The target is an L,D-TPase catalytic domain-containing protein from bacteria.

Target sequence: MNNILVSSNGVLSFGGKAYRCALGKGGVRSDKAEGDGATPVGCFPIRKVFYRPDRSAHAPLTVFPTQALLQDDGWSDDVHLPEYNTFVKLPYGGSHEKLWRDDHLYDLIVTLGYNDDPPIAGKGSAIFMHIAREGYTPTAGCIALFQEDLLEILKTATTETRVCIEE

Starting minibinder sequence: SEEELERKKRTLESQLKVLIMVVKAPDLFSRREIRNMLRNFERKLEKFKREAEKHDSPEIRRLIREMEREVEKLRRELQ

Backbone model:
């Protein structure tokens, strides 16, 4: 029913509650491009949830498709390849992110439908919701939250819920 | 354009609602962080006000005054 509203000042509101989030170091922009560090303006569906099975006793409680991360999971950001802005298995012959990180940022990943139907090369890739760094320092374009906050949001969100990001 | 002005108006309305929520729930951010958010909003409101002068709308002028009153109320609460 209600959408997740993300404000450029680092406040996420959902269900009458405010949450703190970190956003892209490039600001919130409608003209996002690959590598600019920006969080895109718009309303996007939630696609899929990934979690670290070695760091959580249980899968997140959510209506969204959920998958345990594996060490060979990646995400292509290679503008020259057809898999741009899609999930890939490693080893991968192009530029990519490794989703199995040493830090805790990707202990929980929520993928969003930004530039994915179909991806347009160079408009930006890998826009997720994930875990915030201490102090909520800026991301490279993702929306980062405290883990318990993100879990609470996922528990309440429905298949109709969109993530709407505003300048 | 009038369409762009209306989009900016709706954005400001949304951001003001979020600021009101944040001021009432102070554990989310430090007072310094909230003051910075308010200053940033004030800058955006001032830019919008100047742009809106080109369109000479009594309804938009009334809305701007309402937002300015709410901003002053929030500033006093943050002290």
């Amino acid at each position: 029913m209600n959408n997740i509203l993300v404000s450029s000042n680092g406040v996420l509101s959902f269900g009458g509650k405010a949450y703190r989030c970190a956003l892209g170091k490039g600001g919130v922009r409608s003209d996002k491009a690959e590598g600019d560090g920006a969080t895109p303006v718009g309303c996007f569906p939630i696609r899929k949830v990934f979690y670290r099975p070695d760091r959580s006793a249980h899968a997140p409680l959510t209506v969204f498709p959920t998958q345990a991360l594996l060490q060979d999971d990646g995400w292509s950001d290679d503008v020259h390849l057809p898999e741009y802005n899609t999930f890939v298995k490693l080893p991968y012959g192009g530029s990519h992110e490794k989703l199995w990180r040493d830090d805790h940022l990707y202990d929980l990943i929520v993928t969003l439908g930004y530039n994915d139907d179909p991806p347009i090369a160079g408009k930006g890739s890998a826009i997720f919701m994930h875990i915030a760094r201490e102090g909520y320092t800026p991301t490279a374009g993702c929306i980062a939250l405290f883990q318990e906050d993100l879990l609470e949001i996922l528990k309440t969100a429905t298949t109709e819920t969109r993530v709407c990001i505003e300048e | 354009s009038e369409e762009e002005l209306e989009r900016k108006k709706r954005t400001l309305e949304s951001q003001l609602k979020v600021l009101i929520m944040v001021v009432k729930a102070p554990d989310l951010f430090s007072r310094r962080e909230i003051r910075n958010m308010l200053r940033n909003f004030e800058r955006k409101l001032e830019k919008f006000k100047r742009e809106a002068e080109k369109h000479d709308s009594p309804e938009i002028r009334r809305l701007i005054r309402e937002m300015e009153r709410e901003v002053e109320k929030l500033r006093r609460e943050l002290q």

All structures and binding changes here are computed predictions, not laboratory measurements.

Does the binder swap p.Phe29Met leave binding unchanged? No, predicted binding goes down. In the starting design, our baseline, loop residue Phe29 lies against the target's Val11 and Arg20. With methionine the binder has no reliable placement, suggesting that a flexible chain cannot replace the flat ring.

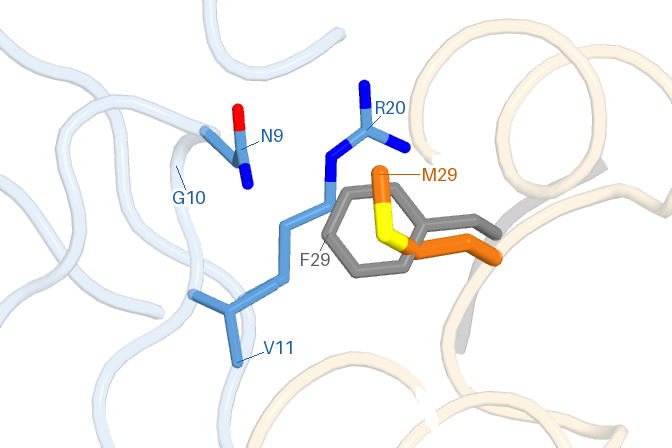
Binder swap p.Phe29Met near target Val11 and Arg20, with old side chains gray, new ones orange and target residues blue. In every panel, a dashed line is a polar contact in that particular model; only those that persist from model to model count as bonds in the text.

Does p.Gln15Tyr/p.Met21Glu/p.Phe29Tyr leave affinity intact? No, predicted affinity drops sharply. In the baseline's first helix, Gln15 hydrogen-bonds to the target's Glu167 backbone and Met21 rests on its Ser13 and Ala18. The variant's position is uncertain. Burying a charge at 21 could be costly, but the three swaps cannot be separated.

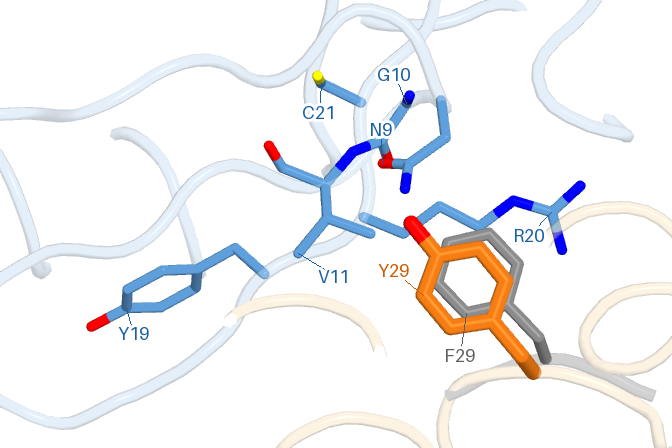
Swap p.Phe29Tyr, overlaid on the baseline pose, near target Val11 and Arg20.

Does the binder attach better after p.Met37Asn? No, it is predicted to attach far less well. Met37, in the second helix, packs against the target's Asn9. Asparagine yields no dependable complex, perhaps because it is shorter and more polar.

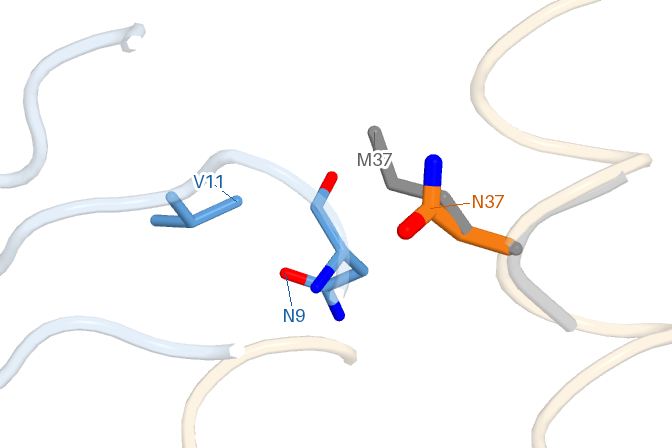
Swap p.Met37Asn, overlaid on the baseline pose, near target Asn9 and Val11.

Is binding unchanged by p.Ser14Lys/p.Gln15Phe/p.Leu28Val/p.Met37Val? No, computed binding falls. Binder positions 14 and 15 give up hydrogen bonds to the target's Glu166 and Glu167: lysine only grazes its Leu5, while phenylalanine leans on its Ser7 and Glu166. The loop's Leu28 covers target Ala18, Tyr19 and Arg20, whereas valine scarcely reaches Arg20. Val37 keeps the Asn9 contact, and gains elsewhere apparently fail to compensate.

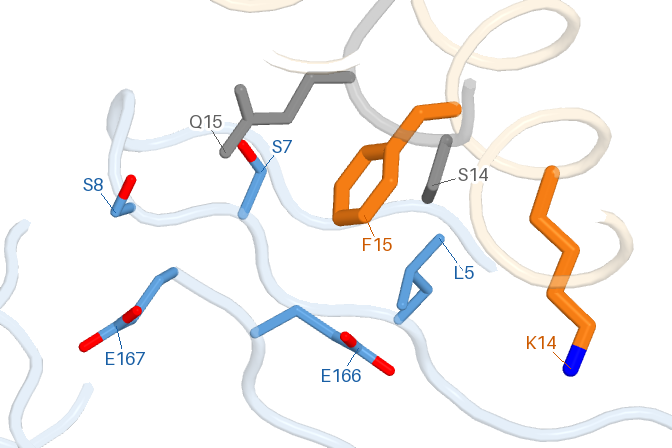
Swaps p.Gln15Phe/p.Ser14Lys near target Leu5, Ser7, Glu166 and Glu167.

Does affinity survive p.Thr11Ser/p.Leu28Met/p.Phe29Leu/p.Glu33Gln intact? No, predicted affinity falls steeply, and the binder finds no clear position. Its Thr11 only brushes the target's Glu167, but the other three residues all meet target Arg20, Glu33 through a salt bridge. Removing that charge while reshaping the loop may undo the patch.

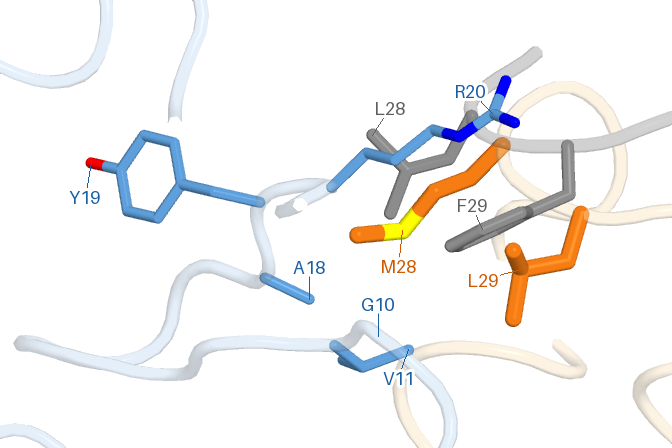
Swaps p.Leu28Met/p.Phe29Leu near target Val11, Ala18, Tyr19 and Arg20.

Could you say whether p.Met37Ser makes the binder attach better? No, modelled attachment is much weaker, with no trustworthy arrangement. Like asparagine, serine is small and polar, so methionine's nonpolar reach toward the target's Asn9 seems to matter.

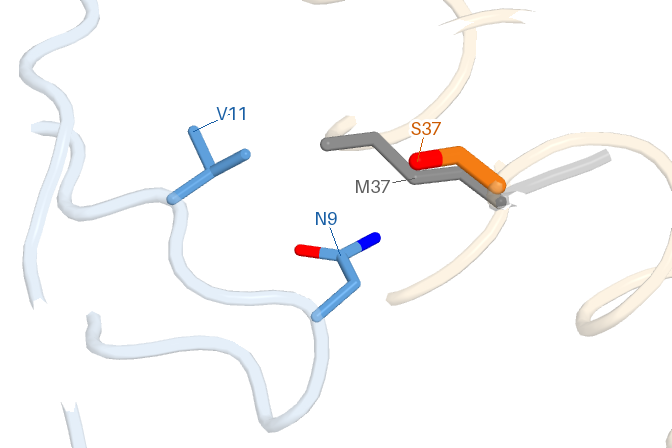
Swap p.Met37Ser, overlaid on the baseline pose, near target Asn9 and Val11.

Does p.Thr11Ser/p.Gln15Met/p.Leu28Phe/p.Glu33Asp leave binding as it is? No, predicted binding goes down a long way, and the docking is unresolved. Methionine cannot make Gln15's hydrogen bond, phenylalanine adds bulk to the loop, and aspartate may fall short of the target's Arg20. Any of these could contribute.

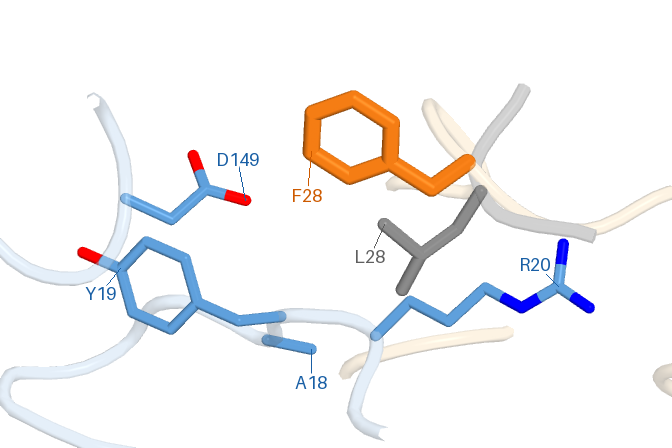
Swap p.Leu28Phe near target Ala18, Tyr19 and Arg20.

Does p.Val18Ala leave affinity intact? Predicted affinity actually increases, and this variant becomes the baseline. Both side chains pack from the binder's first helix onto the target's Val11, so the contacts do not explain the gain. Alanine favors helices, and its smaller size may ease the fit.

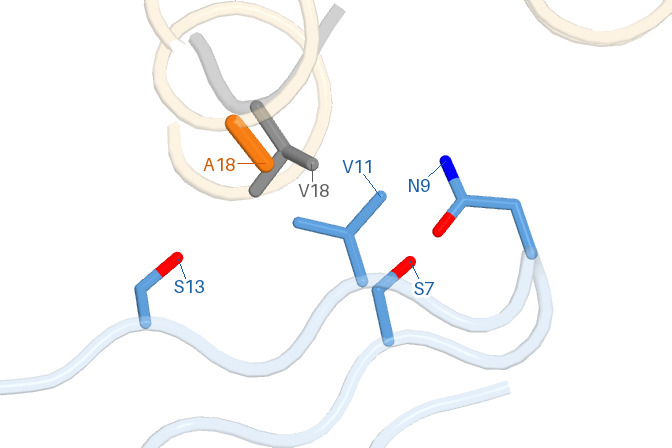
Swap p.Val18Ala near target Ser7, Asn9, Val11 and Ser13.

After p.Ser14Lys/p.Leu28Gln/p.Phe29Ile/p.Glu33Gln, does the binder hold on better? No, it is expected to hold far less well, and cannot be placed with confidence. Its Ser14 makes only light contact in this baseline, but Leu28, Phe29 and Glu33 surround the target's Arg20, with Leu28 adding a backbone hydrogen bond. Losing nonpolar surface, ring and charge together plausibly disrupts this cluster.

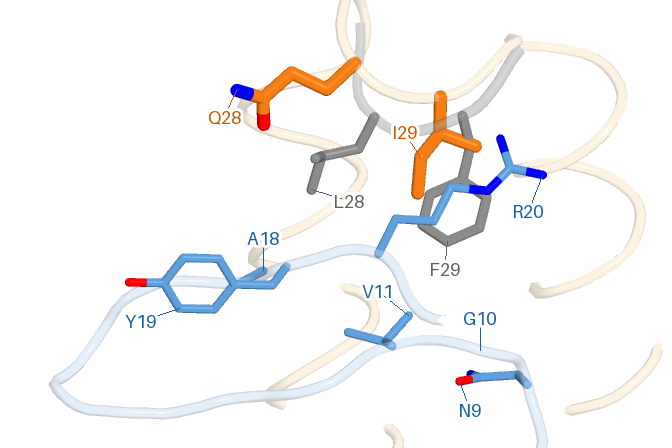
Swaps p.Leu28Gln/p.Phe29Ile, overlaid on the baseline pose, near target Val11, Ala18 and Arg20.

Does binding stay the same with p.Lys9Ala/p.Gln15Leu/p.Leu28Ile? No, predicted binding goes up, and all three swaps join the baseline. Binder position 9 has no lasting target contact either way. Leu15 trades the Glu167 hydrogen bond for packing on the target's Asn9. Ile28 keeps target Ala18 and Arg20 but loses Tyr19 and the backbone hydrogen bond. These contacts offer no obvious reason for the gain.

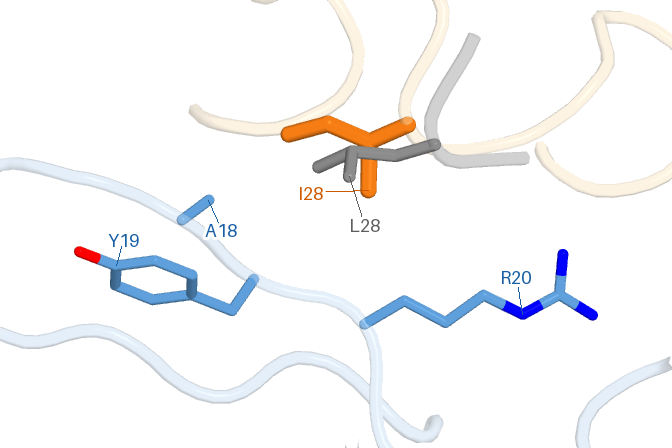
Swap p.Leu28Ile near target Ala18, Tyr19 and Arg20.

Is affinity preserved through p.Ala18Gly/p.Ile28Met/p.Glu33Asp/p.Met37Val? No, computed affinity drops heavily, with no settled binding mode. Glycine removes the methyl group resting on the target's Val11 and may loosen the helix. The swaps at 28 and 33 alter two partners of target Arg20, and valine shortens a residue already only skimming target Asn9 and Val11.

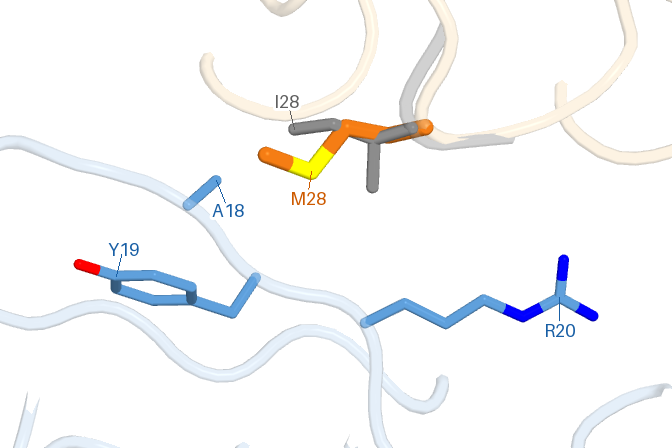
Swap p.Ile28Met, overlaid on the baseline pose, near target Ala18, Tyr19 and Arg20.

Would you say the binder attaches better with p.Phe29Trp? No, predicted attachment is far weaker. Tryptophan keeps the target's Val11 and Arg20 and adds its Ala18 and Tyr19. Yet the first helix changes partners: binder Ser14 loses its hydrogen bond to Glu166, Leu15 moves from Asn9 to Ser7, and Met21 leaves Ser13. The larger ring may gain local contact at the expense of overall fit.

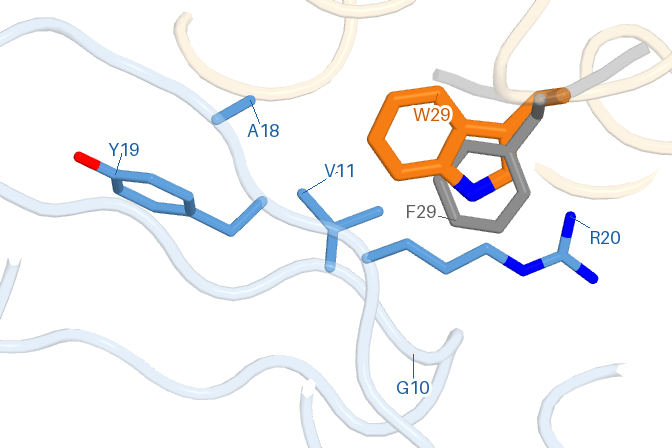
Swap p.Phe29Trp near target Val11, Ala18, Tyr19 and Arg20.

Does p.Ala18Lys/p.Met21Val/p.Glu33Trp/p.Met37Glu leave binding unchanged? No, modelled binding falls greatly, and no convincing complex forms. Charges replace two nonpolar residues near the target's Val11, and tryptophan removes the salt bridge partner of its Arg20. Valine also shortens binder Met21, which spans target Ser13, Gly16, Lys17 and Ala18. The blame cannot be apportioned.

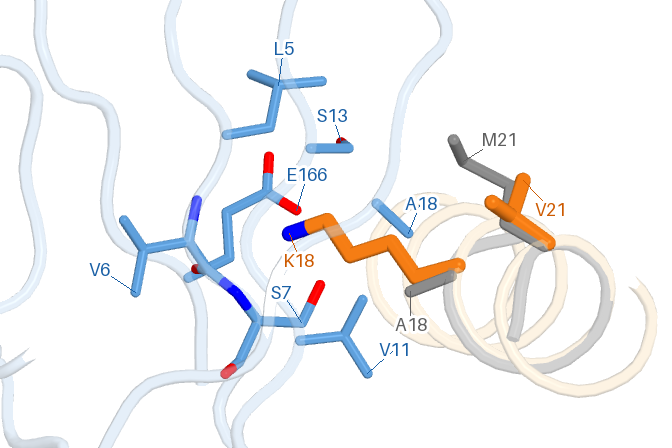
Swaps p.Ala18Lys/p.Met21Val, overlaid on the baseline pose, near target Val11, Ser13 and Ala18.

Does p.Met21Leu keep affinity intact? No, predicted affinity drops. Leucine retains the target's Gly16 and Lys17 but misses its Ser13 and Ala18, probably because it reaches less far. Binder Leu15 also leaves target Asn9, although Met37 gains packing on target Val11.

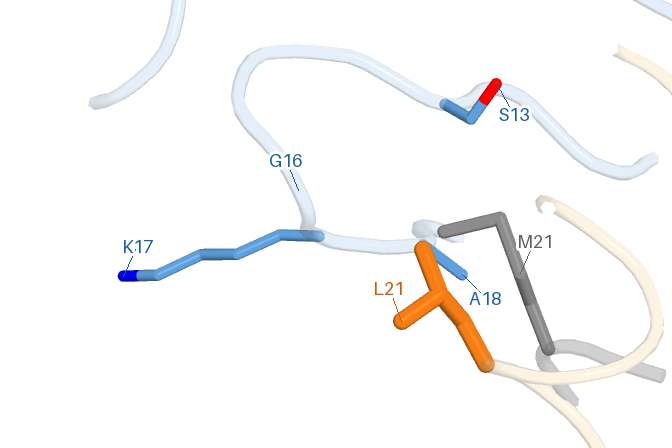
Swap p.Met21Leu near target Ser13, Gly16, Lys17 and Ala18.

Does the binder attach more firmly after p.Leu19Ala/p.Phe29His/p.Glu33Arg? No, it is predicted to attach much less well, with its placement in doubt. Its Leu19 hardly meets the target's Asn9, so the other swaps are likelier causes. Histidine makes the loop's ring polar, and arginine could repel the target's Arg20.

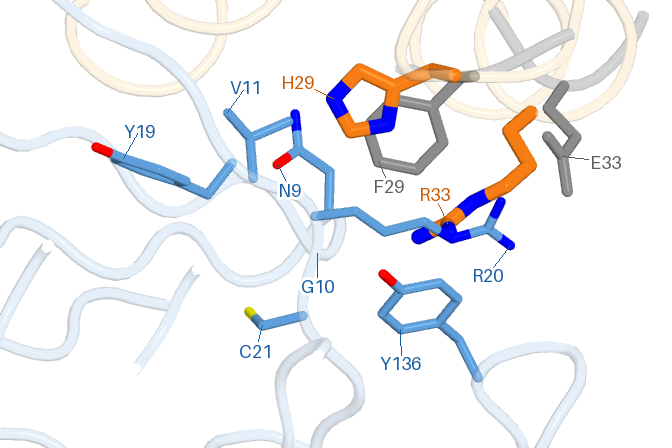
Swaps p.Phe29His/p.Glu33Arg, overlaid on the baseline pose, near target Val11 and Arg20.

Is binding the same after p.Thr11Glu/p.Leu15Glu/p.Ile28Leu/p.Val71Ile? No, predicted binding goes down. Binder Glu11 sits against the target's Glu166, like charge beside like, and Glu15 only brushes target Ser7 and Asn9. Binder Ser14 also loses its hydrogen bond to Glu166. Leu28 regains target Tyr19 and the backbone bond to Arg20, while position 71, in the third helix, stays off the interface. Repulsion is a plausible cause.

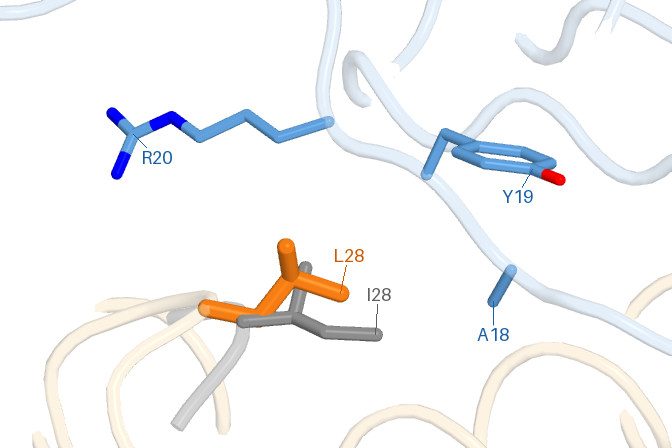
Swap p.Ile28Leu near target Ala18, Tyr19 and Arg20.

Does p.Thr11Val/p.Leu15Gln/p.Met21Leu/p.Glu53Arg leave affinity intact? Predicted affinity in fact rises, giving a new baseline. Binder Val11 packs on the target's Glu166, and Gln15 restores the hydrogen bond to its Glu167 backbone. Binder Arg7 now forms a salt bridge with Glu166, and Lys44 also bonds to the Glu167 backbone, although the Ser14 bond and binder Ala18's packing are lost. Arg53 makes no steady contact. Leu21 again touches only target Gly16 and Lys17; since it hurts alone, the other swaps probably supply the gain.

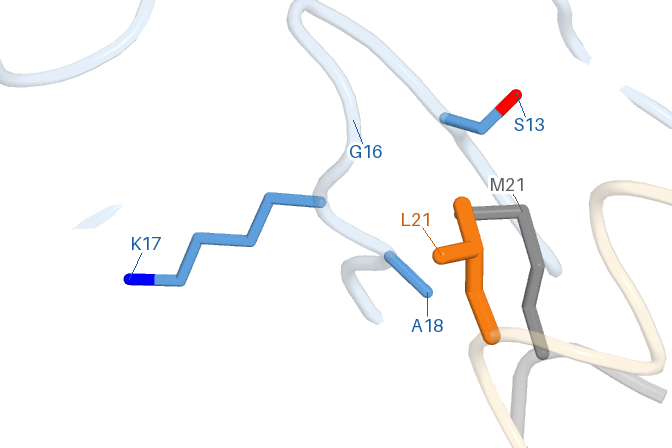
Swap p.Met21Leu near target Ser13, Gly16, Lys17 and Ala18.

This variant is the best overall, with a confidently modelled interface and far better predicted binding than the start. It carries p.Lys9Ala/p.Thr11Val/p.Val18Ala/p.Met21Leu/p.Leu28Ile/p.Glu53Arg.

Final sequence: SEEELERKARVLESQLKALILVVKAPDIFSRREIRNMLRNFERKLEKFKREARKHDSPEIRRLIREMEREVEKLRRELQ

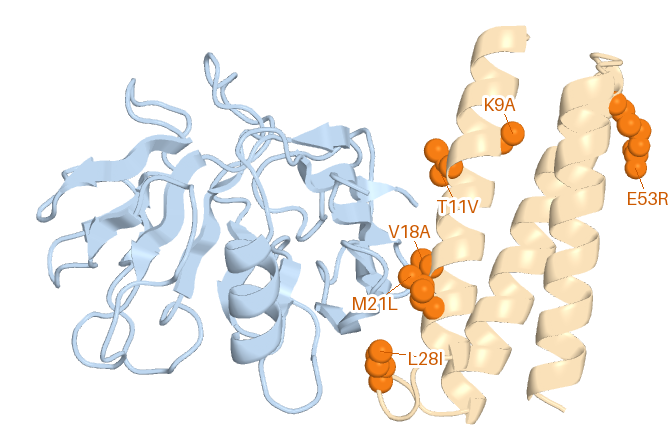
The final complex, with the target pale blue, the binder pale orange and side chains that differ from the start as orange spheres.

So what does this target want? Around its Val11, Ala18 and Arg20, the predictions favor nonpolar packing from binder Val22, Ile28 and Phe29, plus a salt bridge from Glu33, although Glu33 is never swapped alone. They favor methionine at binder position 37, against target Asn9 and Val11, and a small alanine at 18. Position 21 suits a nonpolar side chain, with methionine ahead of leucine in the direct comparison.

At the target's acidic end, Glu166 and Glu167, the predictions favor an uncharged residue at binder position 11, with positive charges and hydrogen-bond donors from Arg7, Gln15 and Lys44, though leucine at 15 also appears in an improved design. They argue against replacing Phe29, even with a larger ring, and against short polar residues at 37. Less certainly, they discourage removing the negative charge at 33 or adding one beside the target's Glu166.